# Reshaping a nanobody against a YdhG-like protein

The target is a YdhG-like domain-containing protein from the Terrabacteria group.

Target sequence: MEVDDYISSYPGEIQEILQEVRRRIHEAVPGAGEKTSYRIPTFTLDGKYFVYMAAWKKHLSVYPVPAGMEQELAPYLAAKGTLRFMFDKPIPYELIAEVAKRLAGNRR

Starting nanobody: QVQLVESGGGLVRTGGSLRLSCAASGSDTGFLTFKWYRQAPGLQREWIATIEISAPPKYASSVEGRFTGSRENEETVYLYLNNLEPEDTAVYYCEVIMLESGRTYWGQGTQVTVSS

In silico complex, binder last:
């Protein structure tokens, strides 16, 4: 299943959020590819997975949690390794893009 | 070290309902598949449901239509047991599978007893 198919299965407002996160990740990590793993959108660089996202009923999750951003990410920590962004609150797209950038840099 | 806690078991009469829960902690990521099993006295452990991160739950034929799995986040799944029969009496176990490694963890189980 491709990332487009995953996103299209959600309501329009959630699709818009997922597409914007997707776009921001590609902007932050030039050369990133996409696939689905474990039935969720997955971003790759040089053949390695570095960040995942999944839509739930009321929130977007991003995995994993990068080191070095503890203060900025504290409001969004849901579990060890999970960032949670509620759909009924503003989505911090620039923060998510920075998360992706950090994770891409940590993949070595 | 993922730790699992099942809860929600109890004594209920035929036709009754229960909600079981399984809460996972200690995972480095949210990439978990949850499975429910049960074990009646003297029998082997039986798979009854699989709850993946992004797919509809799957059920064993023995419980399909009566049991419903749900998952609202990465850490907790529920199993709603409806129209219970004495044959559903068992210890119900949750298994979590870490999708990246294939490692599995089991909870201690929660007893469901269905009386006539």
């Amino acid at each position: 299943m491709e990332v487009d198919d995953y996103i299209s299965s959600y309501p329009g407002e959630i699709q818009e959020i997922l597409q914007e996160v997707r776009r921001r990740i590609h902007e932050a990590v030039p050369g990133a590819g996409e696939k689905t793993s474990y039935r969720i959108p997955t971003f790759t660089l040089d053949g390695k997975y570095f960040v995942y996202m999944a839509a739930w009923k009321k929130h977007l999750s991003v995995y994993p949690v990068p080191a070095g951003m503890e203060q900025e990410l504290a409001p969004y920590l849901a579990a060890k390794g999970t960032l949670r962004f509620m759909f009924d609150k503003p989505i911090p797209y620039e923060l998510i893009a920075e998360v992706a950038k950090r994770l891409a840099g940590n993949r070595r | 070290q993922v730790q699992l806690v099942e809860s929600g078991g109890g004594l209920v009469r035929t036709g009754g309902s229960l909600r079981l829960s399984c809460a996972a902690s200690g995972s480095d990521t949210g990439f978990l598949t949850f499975k429910w099993y049960r074990q009646a006295p003297g029998l082997q452990r039986e798979w009854i449901a699989t709850i993946e991160i992004s797919a509809p739950p799957k059920y064993a034929s023995s419980v399909e239509g009566r049991f419903t799995g749900s998952r609202e986040n990465e850490e907790t799944v529920y199993l709603y047991l409806n129209n219970l029969e004495p044959e559903d009496t068992a210890v119900y176990y949750c298994e979590v599978i870490m999708l990246e490694s294939g490692r599995t963890y089991w909870g201690q189980g929660t007893q469901v007893t269905v009386s006539s």

The target's site is rich in aromatics (Y6, Y10, Y38, Y52, W56, Y63), accompanied by hydrophobic I40 and positively charged R39, K57, K80 and R84.

All structures and outcomes here are computed, with nothing measured at the bench. Numbering runs sequentially along each chain, without an antibody scheme. Each variant makes replacements in the best binder so far, the incumbent, and is compared with it.

## 1. Positions 27, 53 and 99

What follows from S to Q at position 27, I to L at 53 and L to I at 99? The originals respectively graze target K80, pack against Y38, I40 and W56, and contact Y38.

Result: Predicted affinity holds steady, and the incumbent stays. Binder L53 loses Y38, while I99 still packs there without its backbone hydrogen bond. A new bond from binder E100 to target Y38 may compensate.

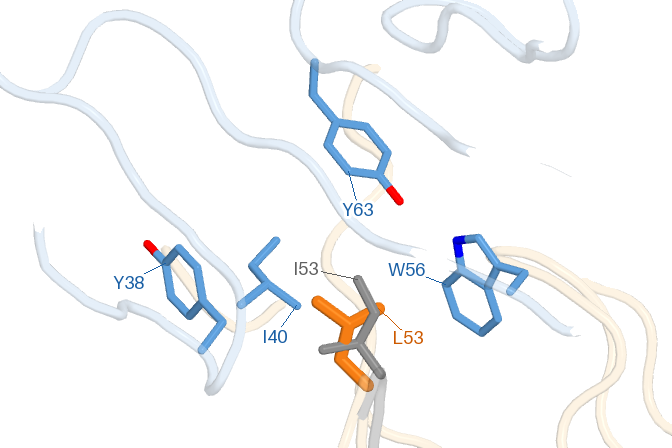
I to L at position 53, with the old side chain gray, the new one orange, and target Y38, I40, W56 and Y63 blue. Each close-up shows one of several predicted models, with close polar atoms joined by dashes; the text goes by what most predictions agree on, which may be fewer bonds.

## 2. Positions 30 and 53

What about G to M at position 30 in CDR1, with I to Y at 53 in CDR2? The glycine hardly reaches target Y63 and T82; the isoleucine meets Y38, I40 and W56.

Result: Predicted affinity rises, and both replacements carry forward. Binder M30 packs against target I40, W56 and Y63. Binder Y53 covers a broader surface and hydrogen-bonds to target Y6, Y10 and the A55 backbone. Both larger side chains plausibly fill unused space, though their contributions cannot be separated.

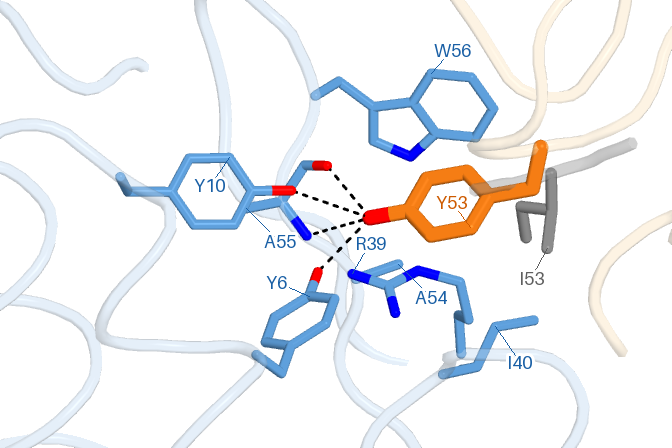
I to Y at position 53, among target Y6, Y10, I40 and W56.

## 3. Positions 99 and 100

How does CDR3 take L to Q at position 99 and E to R at 100? The leucine lies against target Y38, I40 and Y52, and the glutamate pairs with R107.

Result: Predicted affinity falls. Both new residues pack only against target Y38, and binder Y53 loses its bonds to Y6 and Y10. These losses, with the broken salt bridge, probably add up.

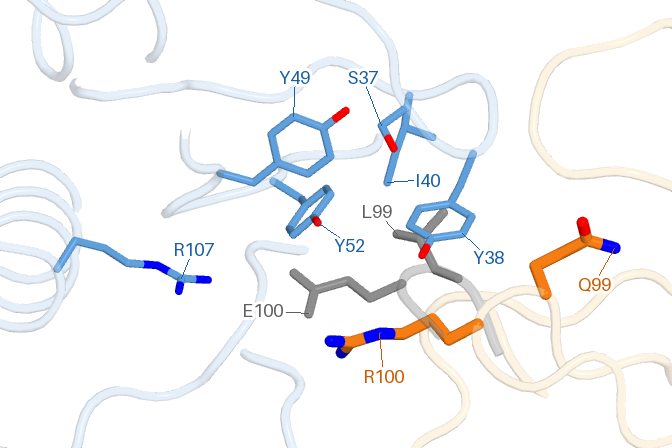
L to Q at position 99 and E to R at 100, with target Y38, Y52 and R107.

## 4. Positions 28 and 53

What do D to I at position 28 and Y to P at 53 do? The aspartate forms a salt bridge with target K80; the tyrosine bonds to target Y6, Y10 and A55.

Result: Predicted affinity falls sharply. No reliable binding arrangement emerges, so contacts cannot explain why. Proline lacks tyrosine's reach and may distort the loop.

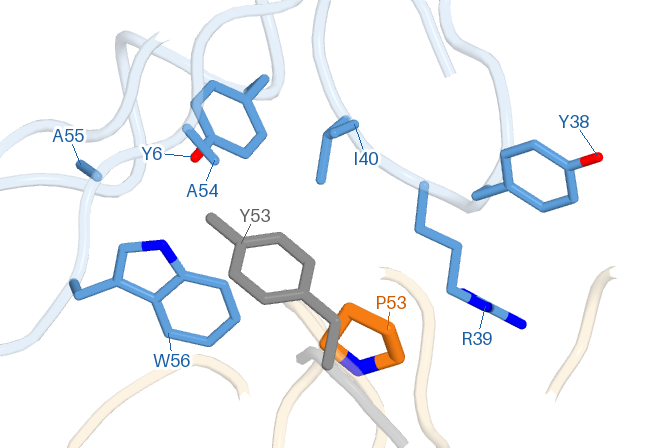
Y to P at position 53, with target Y6, I40 and W56.

## 5. Positions 54, 55 and 99

What comes of S to N at position 54, A to H at 55 and L to Q at 99? The serine hydrogen-bonds to target R39, the alanine has no stable partner, and the leucine meets Y38, I40 and Y52.

Result: A rise in predicted affinity makes this the incumbent. Binder H55 packs against target R39, which gains a salt bridge from binder E52. The asparagine makes only glancing contacts, and the glutamine keeps just Y38. Since variant 3 shares that glutamine, CDR2 is the likelier source of the gain.

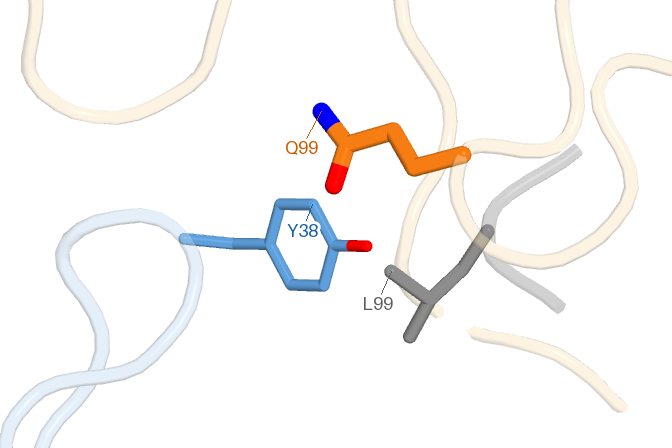
L to Q at position 99 beside target Y38, with the old binder overlaid on the new pose.

## 6. Positions 27 and 99

Do S to L at position 27 and Q to Y at 99 matter? The serine brushes target K80, and the glutamine rests on Y38.

Result: Predicted affinity is essentially unchanged, so the incumbent remains. The contacts stay the same too, suggesting that the added bulk finds nothing more to grip.

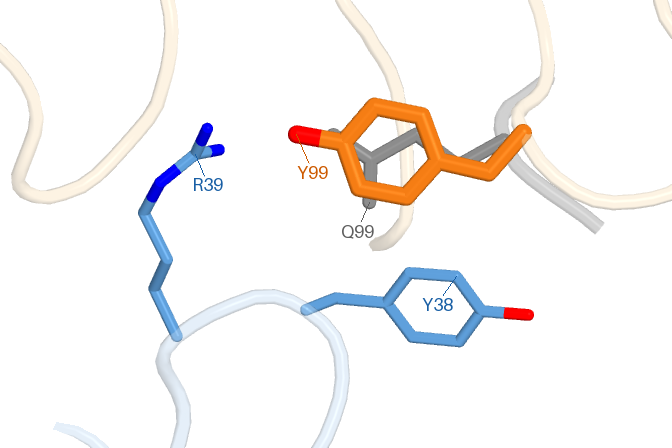
Q to Y at position 99, near target Y38 and R39.

## 7. Positions 27 and 53

What happens with S to D at position 27 and Y to A at 53? The serine skims target K80, while the tyrosine reaches from Y6 and Y10 to W56.

Result: Predicted affinity falls. Binder D27 gains a salt bridge to target K80, but A53 touches only W56. One charge pair apparently cannot repay the lost packing and hydrogen bonds.

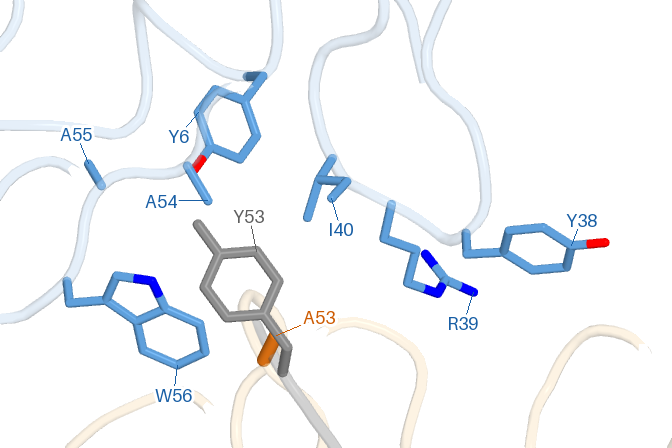
Y to A at position 53, with target Y6, I40 and W56.

## 8. Positions 53 and 55

How do two reversions fare, Y to I at position 53 and H to A at 55? The tyrosine bonds to target Y6 and Y10, and both residues contact R39.

Result: The variant falls in predicted affinity. Binder I53 keeps only target W56, and binder E52 and E75 lose salt bridges. The new alanine still contacts R39, making position 53 the likelier cause.

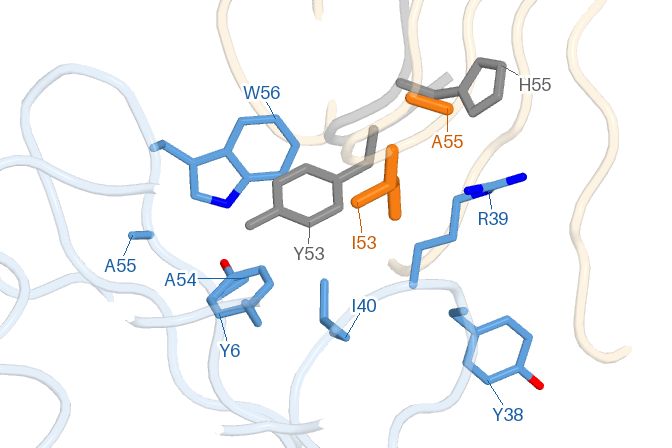
Y to I at position 53 and H to A at 55, near target Y6, R39 and W56.

## 9. Positions 31 and 53

What about F to I at position 31 and Y to L at 53? Both rings contact target I40; the phenylalanine also meets Y52, and the tyrosine bonds to Y6 and Y10.

Result: Predicted affinity falls steeply. Binder I31 has no lasting contact, and L53 retains only target I40 and W56. Branched aliphatic side chains seem too short to stand in for these rings.

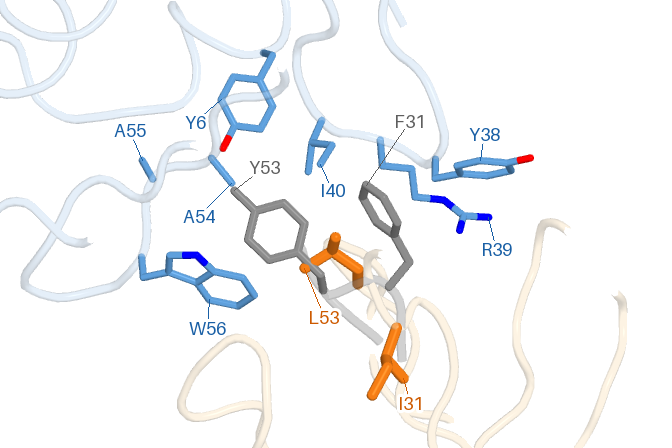
Y to L at position 53 and F to I at 31, with target Y38, I40 and W56.

## 10. Positions 27 and 28

How does CDR1 take S to P at position 27 and D to M at 28? Both originals touch target K80, the serine only faintly.

Result: Predicted affinity rises, giving a new incumbent. Binder M28 packs against target Y52, F31 reaches target S37, and N54 hydrogen-bonds to target Y10, although two salt bridges elsewhere disappear. The proline still only grazes K80, but may help shape the loop.

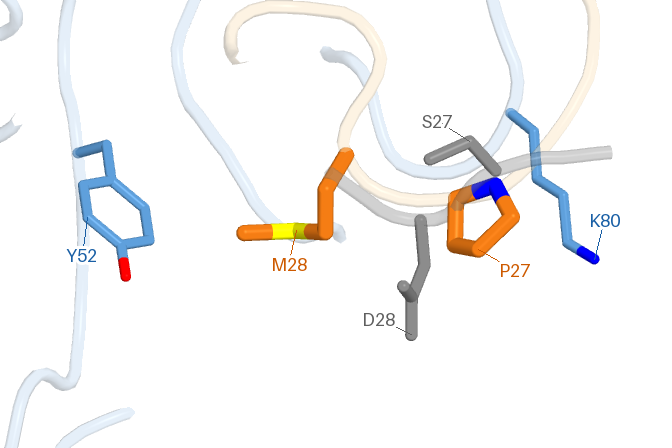
D to M at position 28 and S to P at 27, near target Y52 and K80, with the old binder overlaid on the new pose.

## 11. Positions 53 and 99

What follows from Y to R at position 53 and Q to G at 99? The tyrosine bonds to target Y6, Y10 and A55; the glutamine lies against Y38.

Result: There is a large fall in predicted affinity. Binder R53 bonds to target Y6 and the R39 backbone but misses Y10 and A55, while G99 scarcely reaches Y38. Flexible arginine appears to mimic tyrosine poorly, and glycine may loosen CDR3.

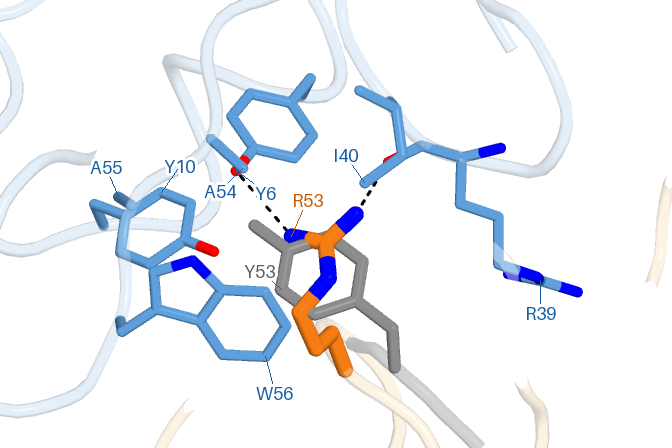
Y to R at position 53, among target Y6, Y10, R39 and W56.

## 12. Positions 29, 98 and 100

What do T to L at position 29, M to Q at 98 and E to R at 100 do? Only the glutamate has a consistent partner, target Y38.

Result: Predicted affinity rises, and all three are kept. Binder R100 retains Y38 and hydrogen-bonds to target Y52; L29 brushes target A79, and Q98 stays unengaged. Binder M28 leaves Y52, but framework E72 and E75 engage target K57 and R84. The arginine's bond may help, though variant 3 suggests that any benefit depends on context.

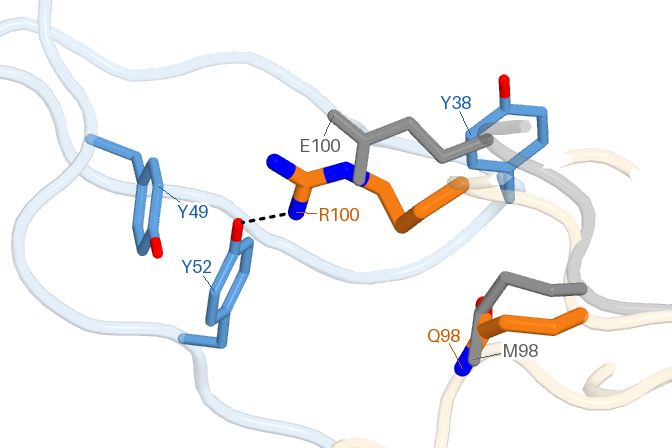
E to R at position 100 and M to Q at 98, with target Y38, Y49 and Y52.

## 13. Positions 27, 53 and 55

What comes of P to S at position 27, Y to I at 53 and H to A at 55? The proline and histidine skim target K80 and R39 respectively; the tyrosine bonds to target Y6, Y10 and A55.

Result: Predicted affinity falls a long way. Contacts at 27 and 55 are unchanged, while binder I53 packs against target R39, I40 and W56 without hydrogen bonds. Their loss is the likeliest explanation.

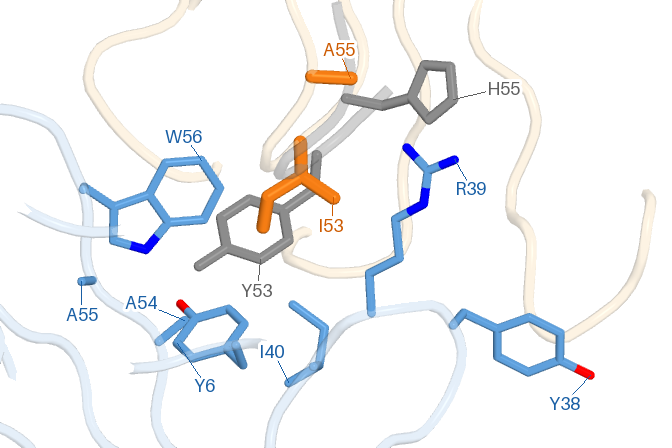
Y to I at position 53 and H to A at 55, near target Y6, R39 and I40.

## 14. Positions 31 and 53

How do F to Y at position 31 and Y to V at 53 fare? The phenylalanine contacts target S37, Y38, I40 and Y52; the tyrosine spans Y6, Y10 and W56.

Result: Predicted affinity falls heavily. Binder Y31 keeps Y38 and bonds to target Y52, while R100 loses its own bond there. Binder V53 touches only I40. Reduced packing at both positions probably contributes.

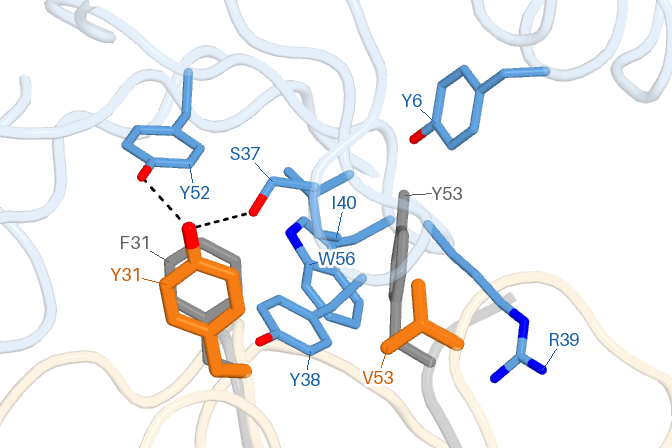
Y to V at position 53 and F to Y at 31, with target Y38, I40 and Y52.

## 15. Positions 26, 30 and 53

What about G to R at position 26, M to E at 30 and Y to L at 53? The glycine grazes target K80, the methionine covers I40, Y52 and Y63, and the tyrosine bonds to Y6 and Y10.

Result: A steep fall in predicted affinity follows. Binder R26 finds no partner, E30 only brushes target Y38, and L53 meets just R39 and W56. Binder L29 moves onto target Y38, I40 and Y63 as F31 loses contacts, perhaps because glutamate's charge suits this hydrophobic patch poorly.

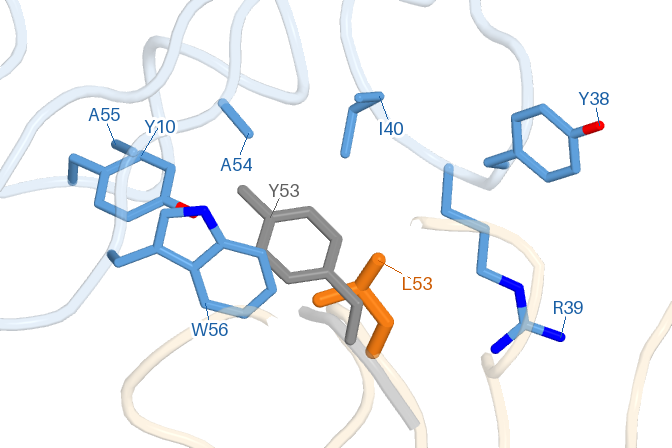
Y to L at position 53, with target Y10, R39 and W56.

## 16. Positions 31, 53 and 100

What happens with F to R at position 31, Y to R at 53 and R to W at 100? Binder F31 and R100 both contact target Y38 and Y52; the binder's tyrosine bonds to Y6 and Y10.

Result: Predicted affinity falls sharply, and the modelled complex is too uncertain to interpret. Burying two charges where aromatic rings sat is plausibly costly.

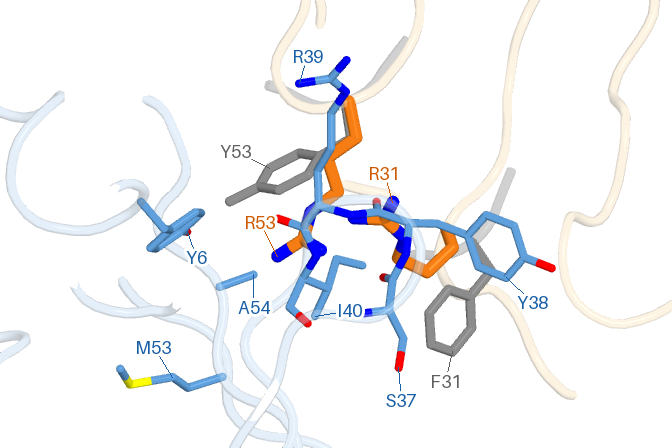
Y to R at position 53 and F to R at 31, overlaid on the earlier design's pose, near target Y6, Y38 and I40.

## What this target wants

Variant 12 is the best overall, with predicted affinity far above the start. It also carries the replacements from variants 2, 5 and 10.

Final nanobody: QVQLVESGGGLVRTGGSLRLSCAASGPMLMFLTFKWYRQAPGLQREWIATIEYNHPPKYASSVEGRFTGSRENEETVYLYLNNLEPEDTAVYYCEVIQQRSGRTYWGQGTQVTVSS

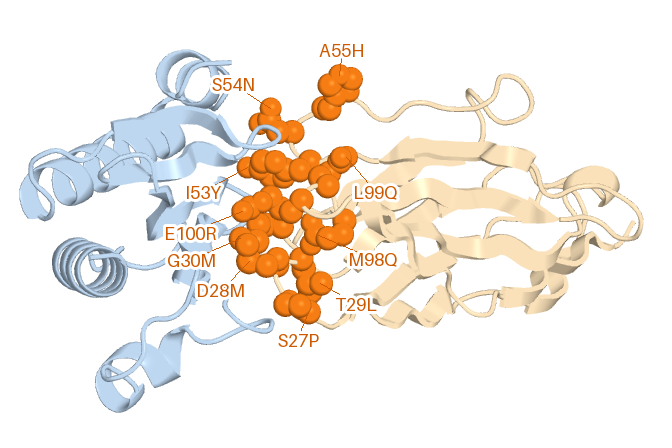
The final complex, with the target pale blue, the binder pale orange and side chains that differ from the start as orange spheres.

The predictions favor tyrosine at binder position 53, combining packing against target I40 and W56 with hydrogen bonds to Y6, Y10 and the A55 backbone. They also favor hydrophobic M30 and F31 over target I40 and Y52.

Polar binder residues complete the interface: N54 bonds to target Y10, while Q99 and R100 engage Y38. In the unchanged framework, R71 rests on target W56, E74 bonds to W56, S61 and Y63, and acidic E72, E74 and E75 complement target K57 and R84.

Above all, the predictions argue against replacing binder Y53. Every variant that removes it loses predicted affinity, although each carries other replacements too. With the same caveat, they discourage replacing binder F31 or putting a negative charge at position 30.